# Side-chain swaps in a nanobody against a MoaD/ThiS family protein

The target was a MoaD/ThiS family protein from Planctomycetota.

Target sequence: MLRGKDRADEIEHRRLTTSTTITIHVPRELRVECNGARELSLSASSVRAALDELKRQLPTLYRNICDETGAVRRHLNLFVNSAHVRERQGLETVLVPGDTLFILPAVSGG

Starting nanobody, numbered sequentially: EVQLVESGGGLVQAGGSLRLSCVASGITFGDDFQAWYRQPPGNERDWVATIRGGRPSYADSVKGRFTVSRDNAKNTLYLQMNSLEPEDTATYYCWDAEYEIWGQGTLVTVSS

Backbone model:
């Protein structure tokens, strides 16, 4: 039988987490920093806000994505759905519910 | 045994056109995230175009000249390159986000 505490926590969690829920696609090389997860769900209304939430929840993953100034490392590409953020508003790019933020490695050639 | 194979590169004069193909085996492209990248000689690989769910997106340097498309019946990603410039000279790579794999690349050389 469900306890009232569990039901109340579920309702409150649902309300807090559904306002701007987005998916973060984690590149293979960084999945060790999030227990092997390919995707993360976060509440954020901009790319900057998503990165700030990662910094708070998964600081080691964050440091692999951004440097100490908060800039995305040169060897990573960020896309919102299909659009590279550099062709939009950069880190200020707006996120809406159901968006996917792809964090993809850029591969250097010789 | 997932594989991407690019083809269609070659030597072309400035102002010319080429169509690149990327044939996938071991996966089905479907509505997923695929992209074209290019690596100019002596430089890093850089993003060119993306298609996801039928929505294309382009780097500013190629907008209006390049068109990405996908033929799901042939499991093939295309890059139509028009009005080619010498700065477009590069090895072009196909990328799939789900499997995070590259093809071997196809060389495009644009002469002036």
């Amino acid at each position: 039988m469900l306890r009232g505490k569990d039901r109340a926590d579920e309702i409150e969690h649902r309300r807090l987490t559904t306002s701007t829920t987005i998916t973060i696609h984690v590149p293979r090389e960084l999945r060790v920093e999030c227990n092997g997860a390919r995707e993360l769900s976060l509440s954020a209304s901009s790319v900057r806000a998503a990165l700030d939430e990662l910094k708070r929840q998964l600081p080691t993953l964050y440091r692999n994505i951004c440097d100490e100034t908060g800039a995305v490392r040169r060897h990573l590409n960020l896309f919102v759905n299909s659009a590279h953020v550099r062709e939009r508003q950069g880190l200020e790019t707006v996120l809406v519910p159901g968006d996917t933020l792809f964090i993809l490695p850029a591969v250097s050639g010789g | 045994e997932v594989q991407l194979v690019e083809s269609g590169g070659g030597l072309v004069q400035a102002g010319g056109s080429l169509r690149l193909s990327c044939v996938a085996s071991g996966i089905t492209f479907g509505d997923d995230f695929q992209a074209w990248y290019r690596q100019p000689p002596g430089n890093e690989r850089d993003w060119v175009a993306t298609i996801r769910g039928g929505r294309p997106s382009y780097a500013d340097s190629v907008k209006g000249r390049f068109t990405v498309s996908r033929d799901n019946a042939k499991n093939t990603l295309y890059l139509q390159m028009n009005s080619l410039e010498p700065e477009d000279t590069a090895t072009y790579y196909c990328w799939d986000a789900e499997y995070e794999i590259w093809g071997q690349g196809t060389l495009v050389t644009v002469s002036s």

All structures were modeled, and every effect on binding is a prediction, not a measurement.

1. The first variant swapped binder Thr50 to Ser and Glu100 to Leu. Thr50, in CDR2, lay against target Ser82; Glu100, in CDR3, touched target Pro27, hydrogen-bonded to the Arg28 backbone and formed a salt bridge with Arg31. The binder ended up with far worse predicted binding and no reliable pose. Leucine cannot make glutamate's polar bonds, although either swap could have been responsible.

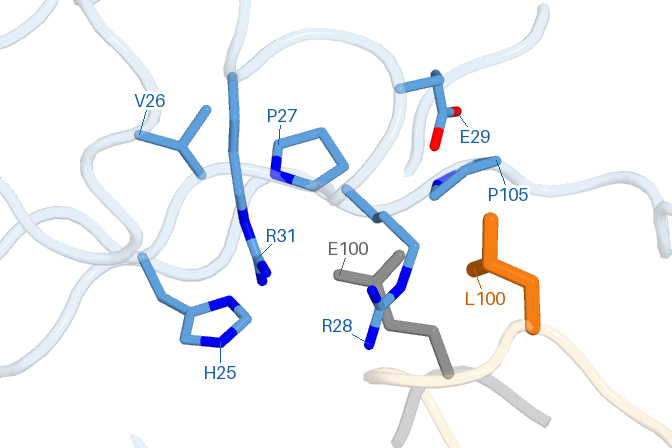
Glu100 to Leu near target Pro27, Arg28 and Arg31, with the old side chain gray, the new one orange and target residues blue. Here and below, any dashes link polar atoms that lie close in one sampled model; a bond that most other predictions lack is treated as absent in the text.

2. Binder Phe33 was changed to Leu and Glu98 to Trp. Phe33, in CDR1, rested on target Phe79, Phe102 and Leu104, while Glu98 grazed Arg38. Predicted affinity stayed about level with the starting design. Leu33 covered the same hydrophobic patch, suggesting that a ring was not essential. Trp98 gained packing and a backbone hydrogen bond with target Arg38, without evident net benefit.

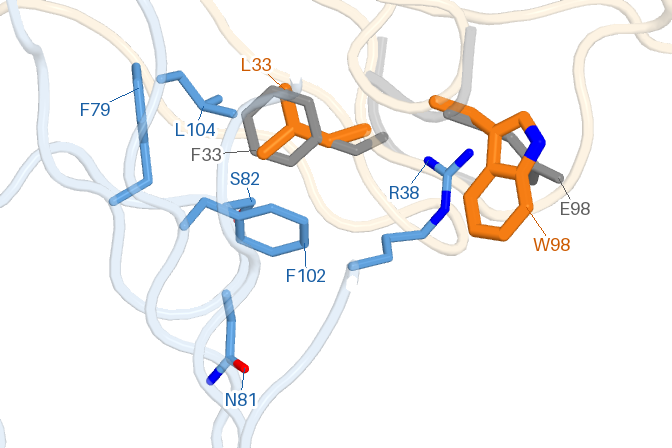
Phe33 to Leu and Glu98 to Trp, with target Phe79, Phe102, Leu104 and Arg38.

3. Binder Tyr58 became Phe, Glu98 became Phe and Glu100 became Ile. The first two only brushed target Glu87 and Arg38, respectively; Glu100 bonded to Arg28 and Arg31. Introducing these swaps sharply lowered predicted affinity and left the pose uncertain. A hydrophobic replacement for Glu100 was again the suspect.

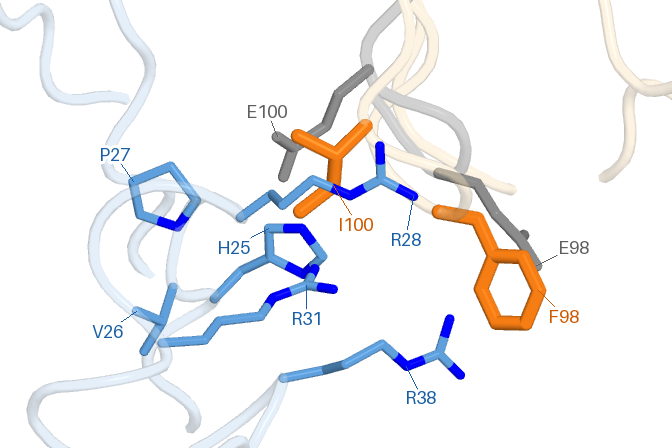
Glu100 to Ile and Glu98 to Phe near target Arg28, Arg31 and Arg38.

4. In CDR2, Arg52 was swapped to Ser and Ser57 to Arg. Arg52 hydrogen-bonded to target Asn81 and lay on Phe102; Ser57 met Ser82 and Ala83. Following these swaps, the binder was expected to bind far less tightly, and no dependable pose emerged. Ser52 may have been too short to reach Phe102, or Arg57 too bulky.

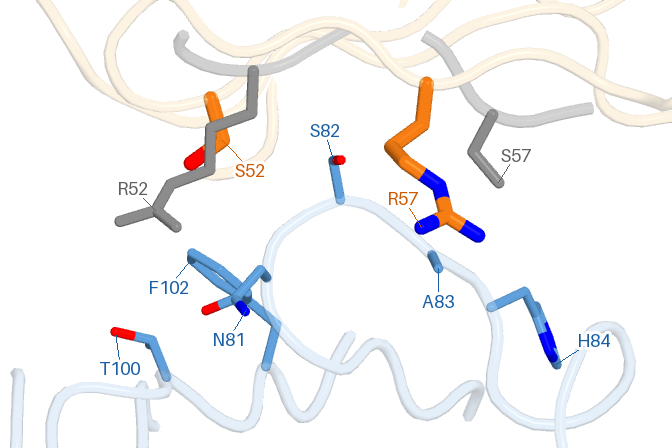
Ser57 to Arg and Arg52 to Ser, with target Asn81, Ser82, Ala83 and Phe102.

5. Binder Ser57, against target Ser82 and Ala83, was changed to Gly, and Glu98, at the edge of Arg38, to Arg. For this binder, the pair was roughly neutral in predicted binding. Gly57 barely reached target Ser82, and Arg98 made a backbone hydrogen bond with Arg38. Neither original side chain appeared essential.

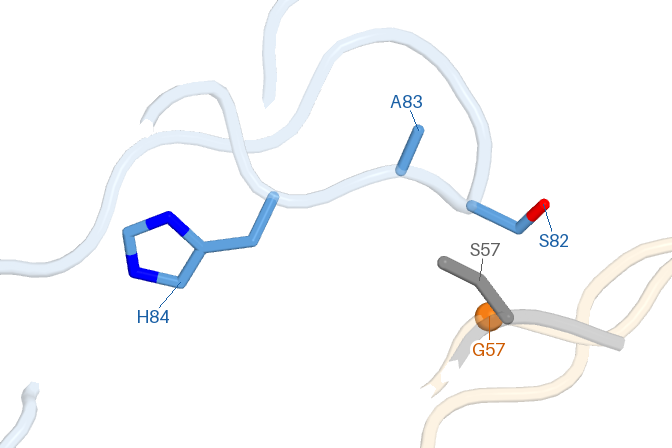
Ser57 to Gly beside target Ser82, Ala83 and His84.

6. This variant combined Phe33 to Ile, Pro56 to Arg and Tyr99 to Asp. Phe33 covered the target's hydrophobic patch, Pro56 skimmed Ser82, and Tyr99 had a backbone hydrogen bond with Arg28. Relative to the starting design, predicted binding deteriorated greatly, with no trustworthy pose. Isoleucine branches closer to the backbone than the tolerated leucine and may have fitted poorly, but its effect was not isolated.

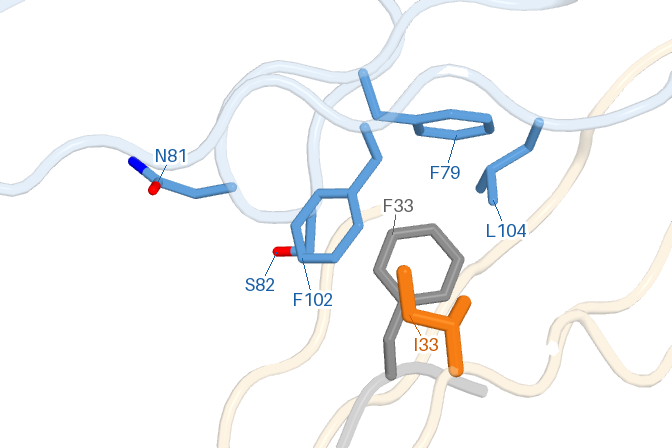
Phe33 to Ile facing target Phe79, Phe102 and Leu104.

7. Binder Arg52, which contacted target Asn81 and Phe102, became Lys, and Ser57, beside Ser82 and Ala83, became Gly. The binder ended up with better predicted binding, and both swaps were kept. Lys52 retained Phe102 but lost the Asn81 bond. Backbone hydrogen bonds appeared from binder Trp47 to target Arg86 and from Pro56 to Ser82, while Glu100 lost its Arg31 salt bridge. The smaller side chains may have let CDR2 settle more favorably.

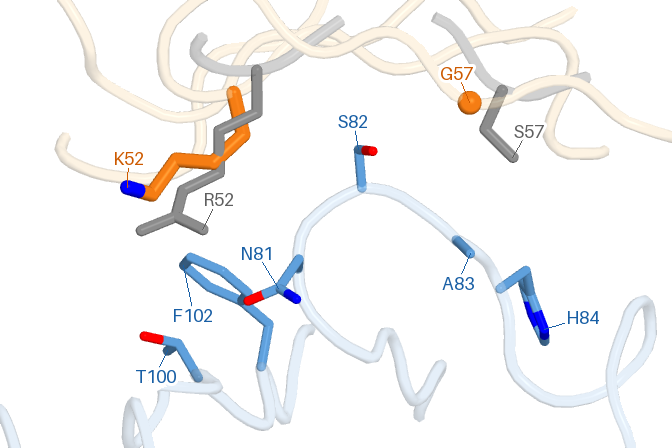
Arg52 to Lys and Ser57 to Gly, with target Asn81, Ser82, Ala83 and Phe102.

8. Binder Arg55 was swapped to Asn, and Glu98 and Tyr99 each to Ile. Arg55 had a backbone hydrogen bond with target Ser82, Glu98 now bonded to Arg28 and formed a salt bridge with Arg38, and Tyr99 grazed Arg28. Predicted affinity declined from the best design so far. Asn55 kept its bond and Ile99 gained one with Arg28, but the Arg38 salt bridge and the new Trp47 and Pro56 bonds disappeared, plausibly outweighing the gains.

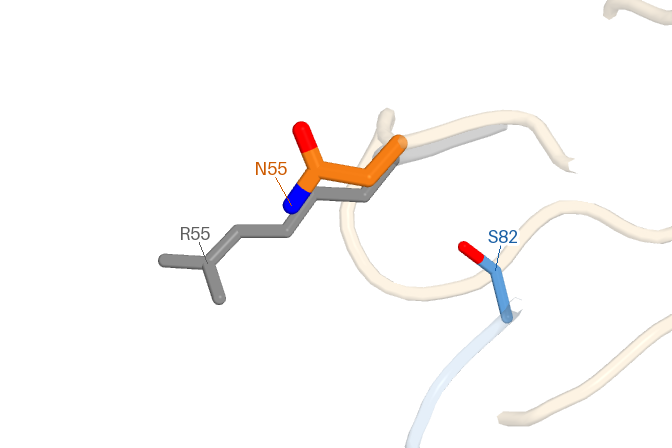
Arg55 to Asn next to target Ser82.

9. Binder Phe33, on the target's hydrophobic patch, was changed to Tyr, and Pro56, backbone-bonded to target Ser82, to Ala. Introducing the pair greatly lowered predicted affinity, and the pose could not be assigned. Burying tyrosine's hydroxyl may have been costly, or removing proline may have loosened CDR2.

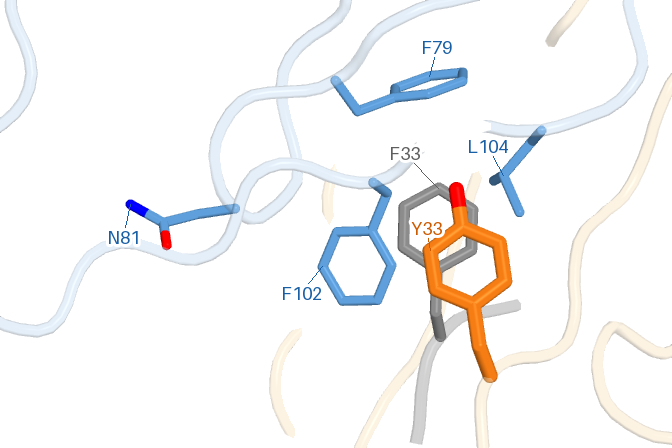
Phe33 to Tyr near target Phe79, Asn81, Phe102 and Leu104.

10. Binder Lys52 reverted to Arg, Arg55 became Leu and Gly57 became Ile. Lys52 lay on target Phe102, Arg55 bonded to Ser82, and Gly57 just reached Ser82. Following these swaps, far weaker binding was predicted, without a settled pose. Arg52 had supported a pose earlier, so suspicion fell on the others, particularly crowding by Ile57.

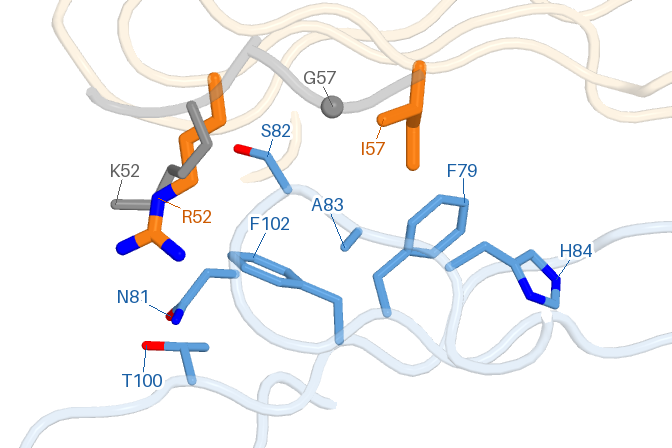
Lys52 to Arg and Gly57 to Ile, with target Ser82, Ala83 and Phe102.

11. The next variant carried Lys52 to Phe, Arg55 to Ser and Pro56 to Leu. Lys52 touched target Phe102, and the other two had backbone hydrogen bonds with Ser82. These swaps together helped predicted binding and were carried forward. Phe52 spread across target Asn81, Thr100 and Phe102. Ser55 hydrogen-bonded to Ser82, as did the Leu56 and Gly57 backbones. Broader packing and a closer grip on Ser82 probably offset the loss of the Trp47 bond to Arg86.

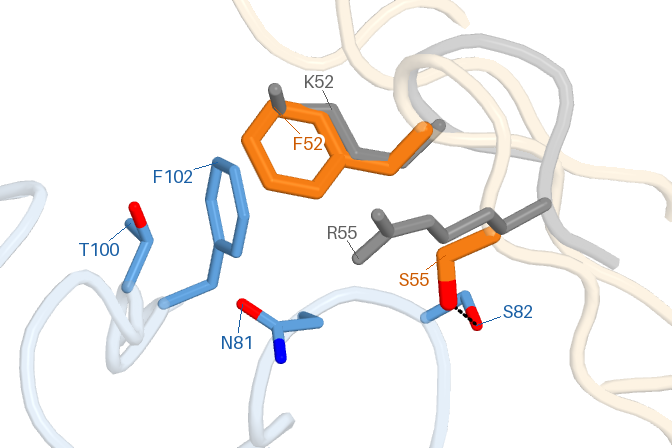
Lys52 to Phe and Arg55 to Ser, with target Asn81, Ser82, Thr100 and Phe102.

12. Binder Gly57 was swapped to His, Glu98 to Arg and Glu100 to Asp. Gly57 bonded to target Ser82, Glu98 to Arg28 and Arg38, and Glu100 to the Arg28 backbone. Relative to the best design so far, predicted binding deteriorated severely, and no credible pose remained. Arg98 had been tolerated in variant 5, which pointed tentatively to histidine's bulk or aspartate's shorter reach.

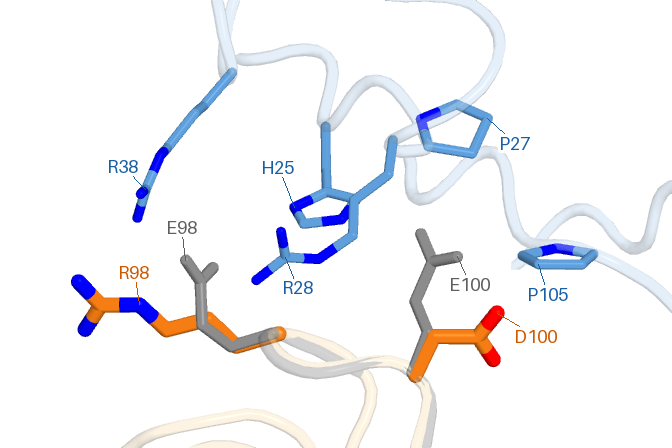
Glu100 to Asp and Glu98 to Arg, laid onto the earlier design's pose near target Arg28, Arg38 and Pro105.

13. Binder Phe52, on target Asn81, Thr100 and Phe102, became Trp, and Tyr99, marginally touching Arg28, became Ser. The binder ended up with about the same predicted binding, so Phe52 and Tyr99 stayed. Both replacements reproduced the old contacts, suggesting that the larger ring fitted but added little and that tyrosine's ring was dispensable.

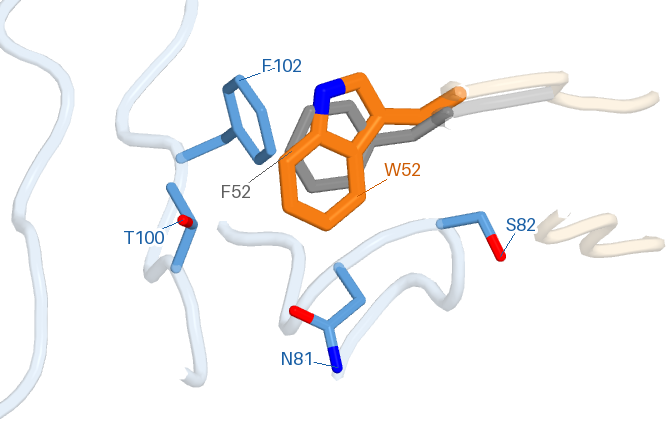
Phe52 to Trp against target Asn81, Thr100 and Phe102.

14. This variant combined Phe33 to Tyr, Tyr99 to Lys and Glu100 to Ile. Phe33 sat on the target's hydrophobic patch, Tyr99 brushed Arg28, and Glu100 contacted Arg28 and Pro105. Predicted affinity fell steeply from the best design so far, with the pose unresolved. Tyr33 and Ile100 had each accompanied an earlier collapse, and Lys99 might also have been repelled by target Arg28.

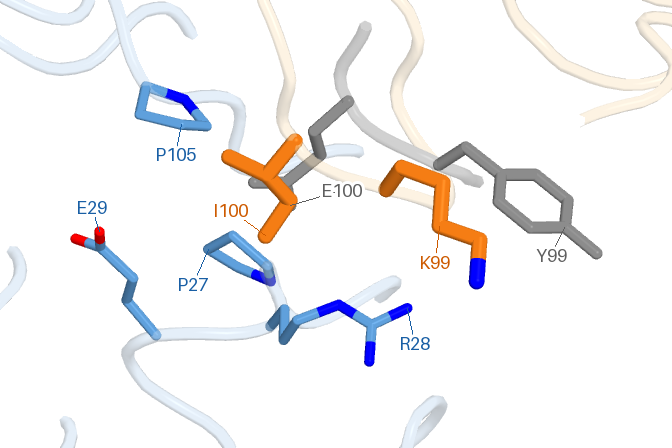
Glu100 to Ile and Tyr99 to Lys near target Pro27, Arg28, Glu29 and Pro105.

15. Binder Phe33 was changed to His, Leu56 to Asn and Trp95 to Val. Phe33 covered the hydrophobic patch, Leu56 had a backbone bond with target Ser82, and Trp95 touched Leu104. Introducing them left predicted affinity about unchanged, and none was retained. His33 kept the patch and hydrogen-bonded to the target's Asn81 backbone, Asn56 preserved its bond, and Val95 had no stable contact. Gains and losses may have canceled.

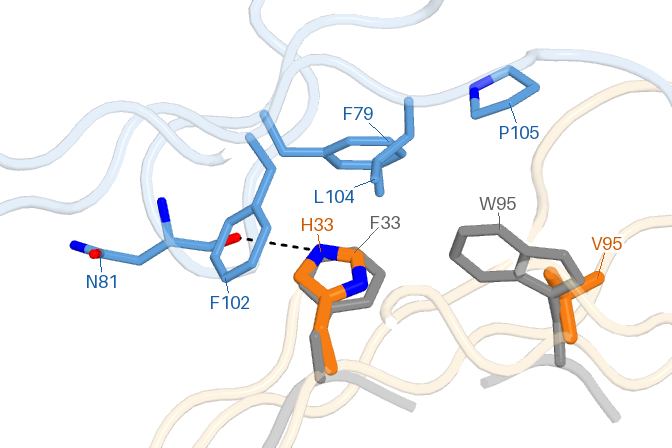
Phe33 to His and Trp95 to Val, with target Phe79, Asn81, Phe102 and Leu104.

16. Binder Ser55 became Thr, Ala59 became Asp and Ala97 became Thr. Ser55 hydrogen-bonded to target Ser82, Ala59 grazed Arg86 and Glu87, and Ala97 touched Leu104. Following these swaps, the binder was expected to bind more tightly, and all were adopted. Thr55 kept the Ser82 bond, Asp59 formed a salt bridge with Arg86 despite nearby Glu87, and Thr97 reached His25, Phe102 and Leu104. Both charge pairing and fuller packing could have contributed.

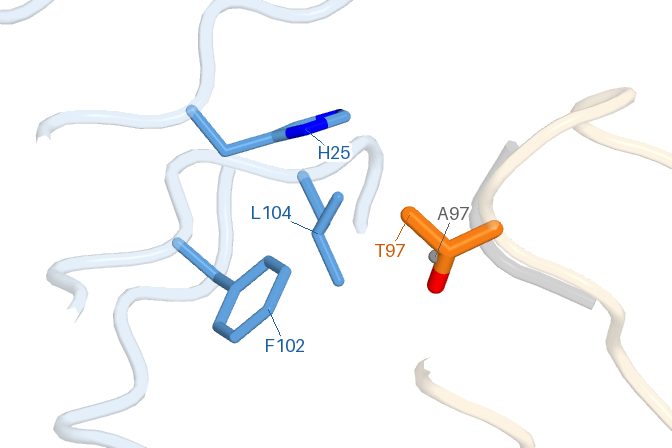
Ala97 to Thr against target His25, Phe102 and Leu104.

17. Binder Thr50, against target Ser82, and Thr97, on His25, Phe102 and Leu104, were each swapped to Leu. For this binder, the pair strongly hindered predicted binding. Leu50 reached target Phe79, but Leu97 lost Leu104, Phe52 lost Thr100, and Leu56 lost its Ser82 bond. The larger side chains may have pushed their neighbors out of place.

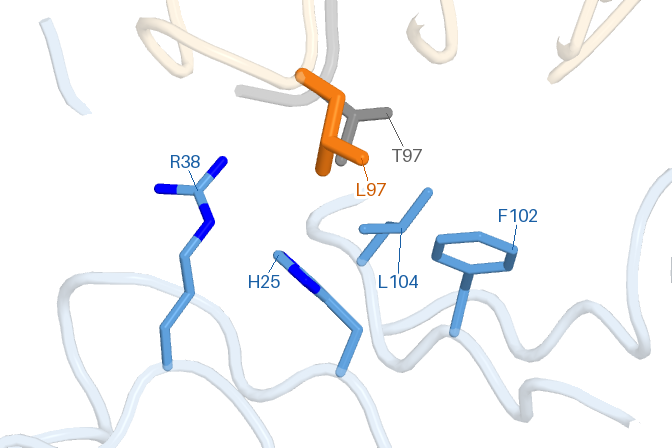
Thr97 to Leu near target His25, Phe102 and Leu104.

18. Binder Leu56 was changed to Thr, Tyr58 to Ala and Glu100 to Lys. Leu56 bonded to target Ser82, Tyr58 skimmed Glu87, and Glu100 lay on Pro27 and bonded to the Arg28 backbone. Relative to the best design so far, predicted binding deteriorated sharply. Thr56 and Ala58 preserved their contacts, but Gly57 lost its Ser82 bond. Lys100 traded Pro27 and Arg28 for a salt bridge with target Glu29, probably a poor exchange.

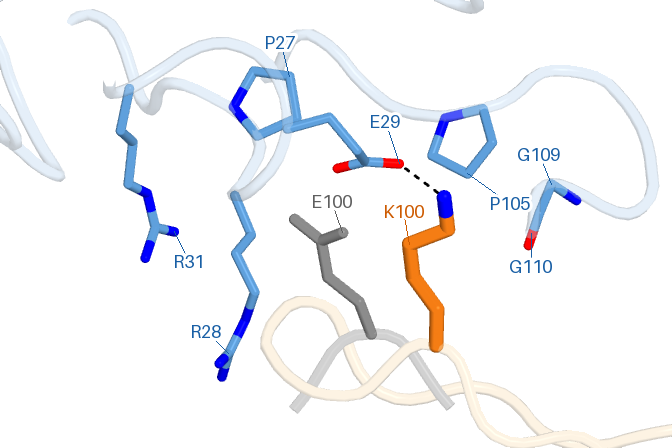
Glu100 to Lys near target Pro27, Arg28, Glu29 and Arg31.

19. Binder Thr50 became His, Gly57 became Thr and Glu98 became Gln. Thr50 and Gly57 both contacted target Ser82, while Glu98 now scarcely reached Arg38. The binder ended up with far worse predicted binding and no convincing pose. Added bulk around target Ser82 was a likely cause.

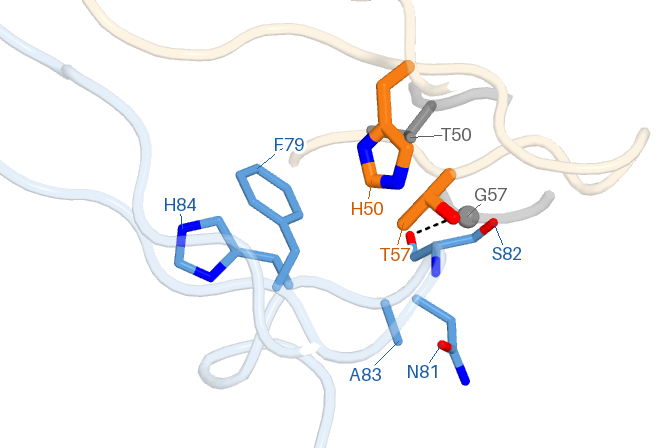
Thr50 to His and Gly57 to Thr, with target Phe79, Ser82, Ala83 and His84.

Variant 16 was the best overall, with a confidently modeled interface and far better predicted binding than the start. It carried Phe52, Thr55, Leu56, Gly57, Asp59 and Thr97.

Final sequence: EVQLVESGGGLVQAGGSLRLSCVASGITFGDDFQAWYRQPPGNERDWVATIFGGTLGYDDSVKGRFTVSRDNAKNTLYLQMNSLEPEDTATYYCWDTEYEIWGQGTLVTVSS

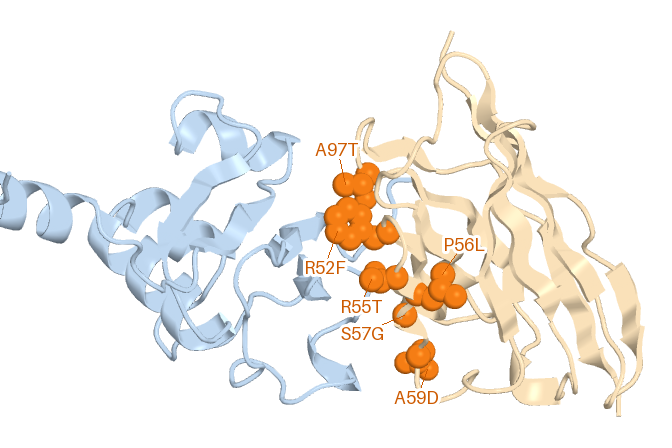
The final complex, with the target pale blue, the binder pale orange and side chains that differ from the start as orange spheres.

Because swaps came in groups, individual preferences remain inferences. The predictions favored covering target Phe79, Phe102 and Leu104 with binder Phe33 (Leu and His were tolerated), flanked by an aromatic residue at 52 and a compact Thr97. Around target Ser82, they favored Thr50, a small hydroxyl side chain at 55 and Gly57, with backbone hydrogen bonds from 56 and 57. Glu100 was preferred against the target's Pro27 and Arg28 backbone. Binder Asp59 paired with target Arg86, alongside untested framework contacts: Trp47 on Phe79 and His84, and salt bridges from Glu44 to Arg74, Asp46 to Arg86 and Lys63 to Glu87.

The predictions argued against replacing binder Thr50 or Glu100, placing anything larger than serine at 57, or using Tyr or Ile at 33 or Leu at 97. Every variant containing one of those changes was predicted to bind far worse.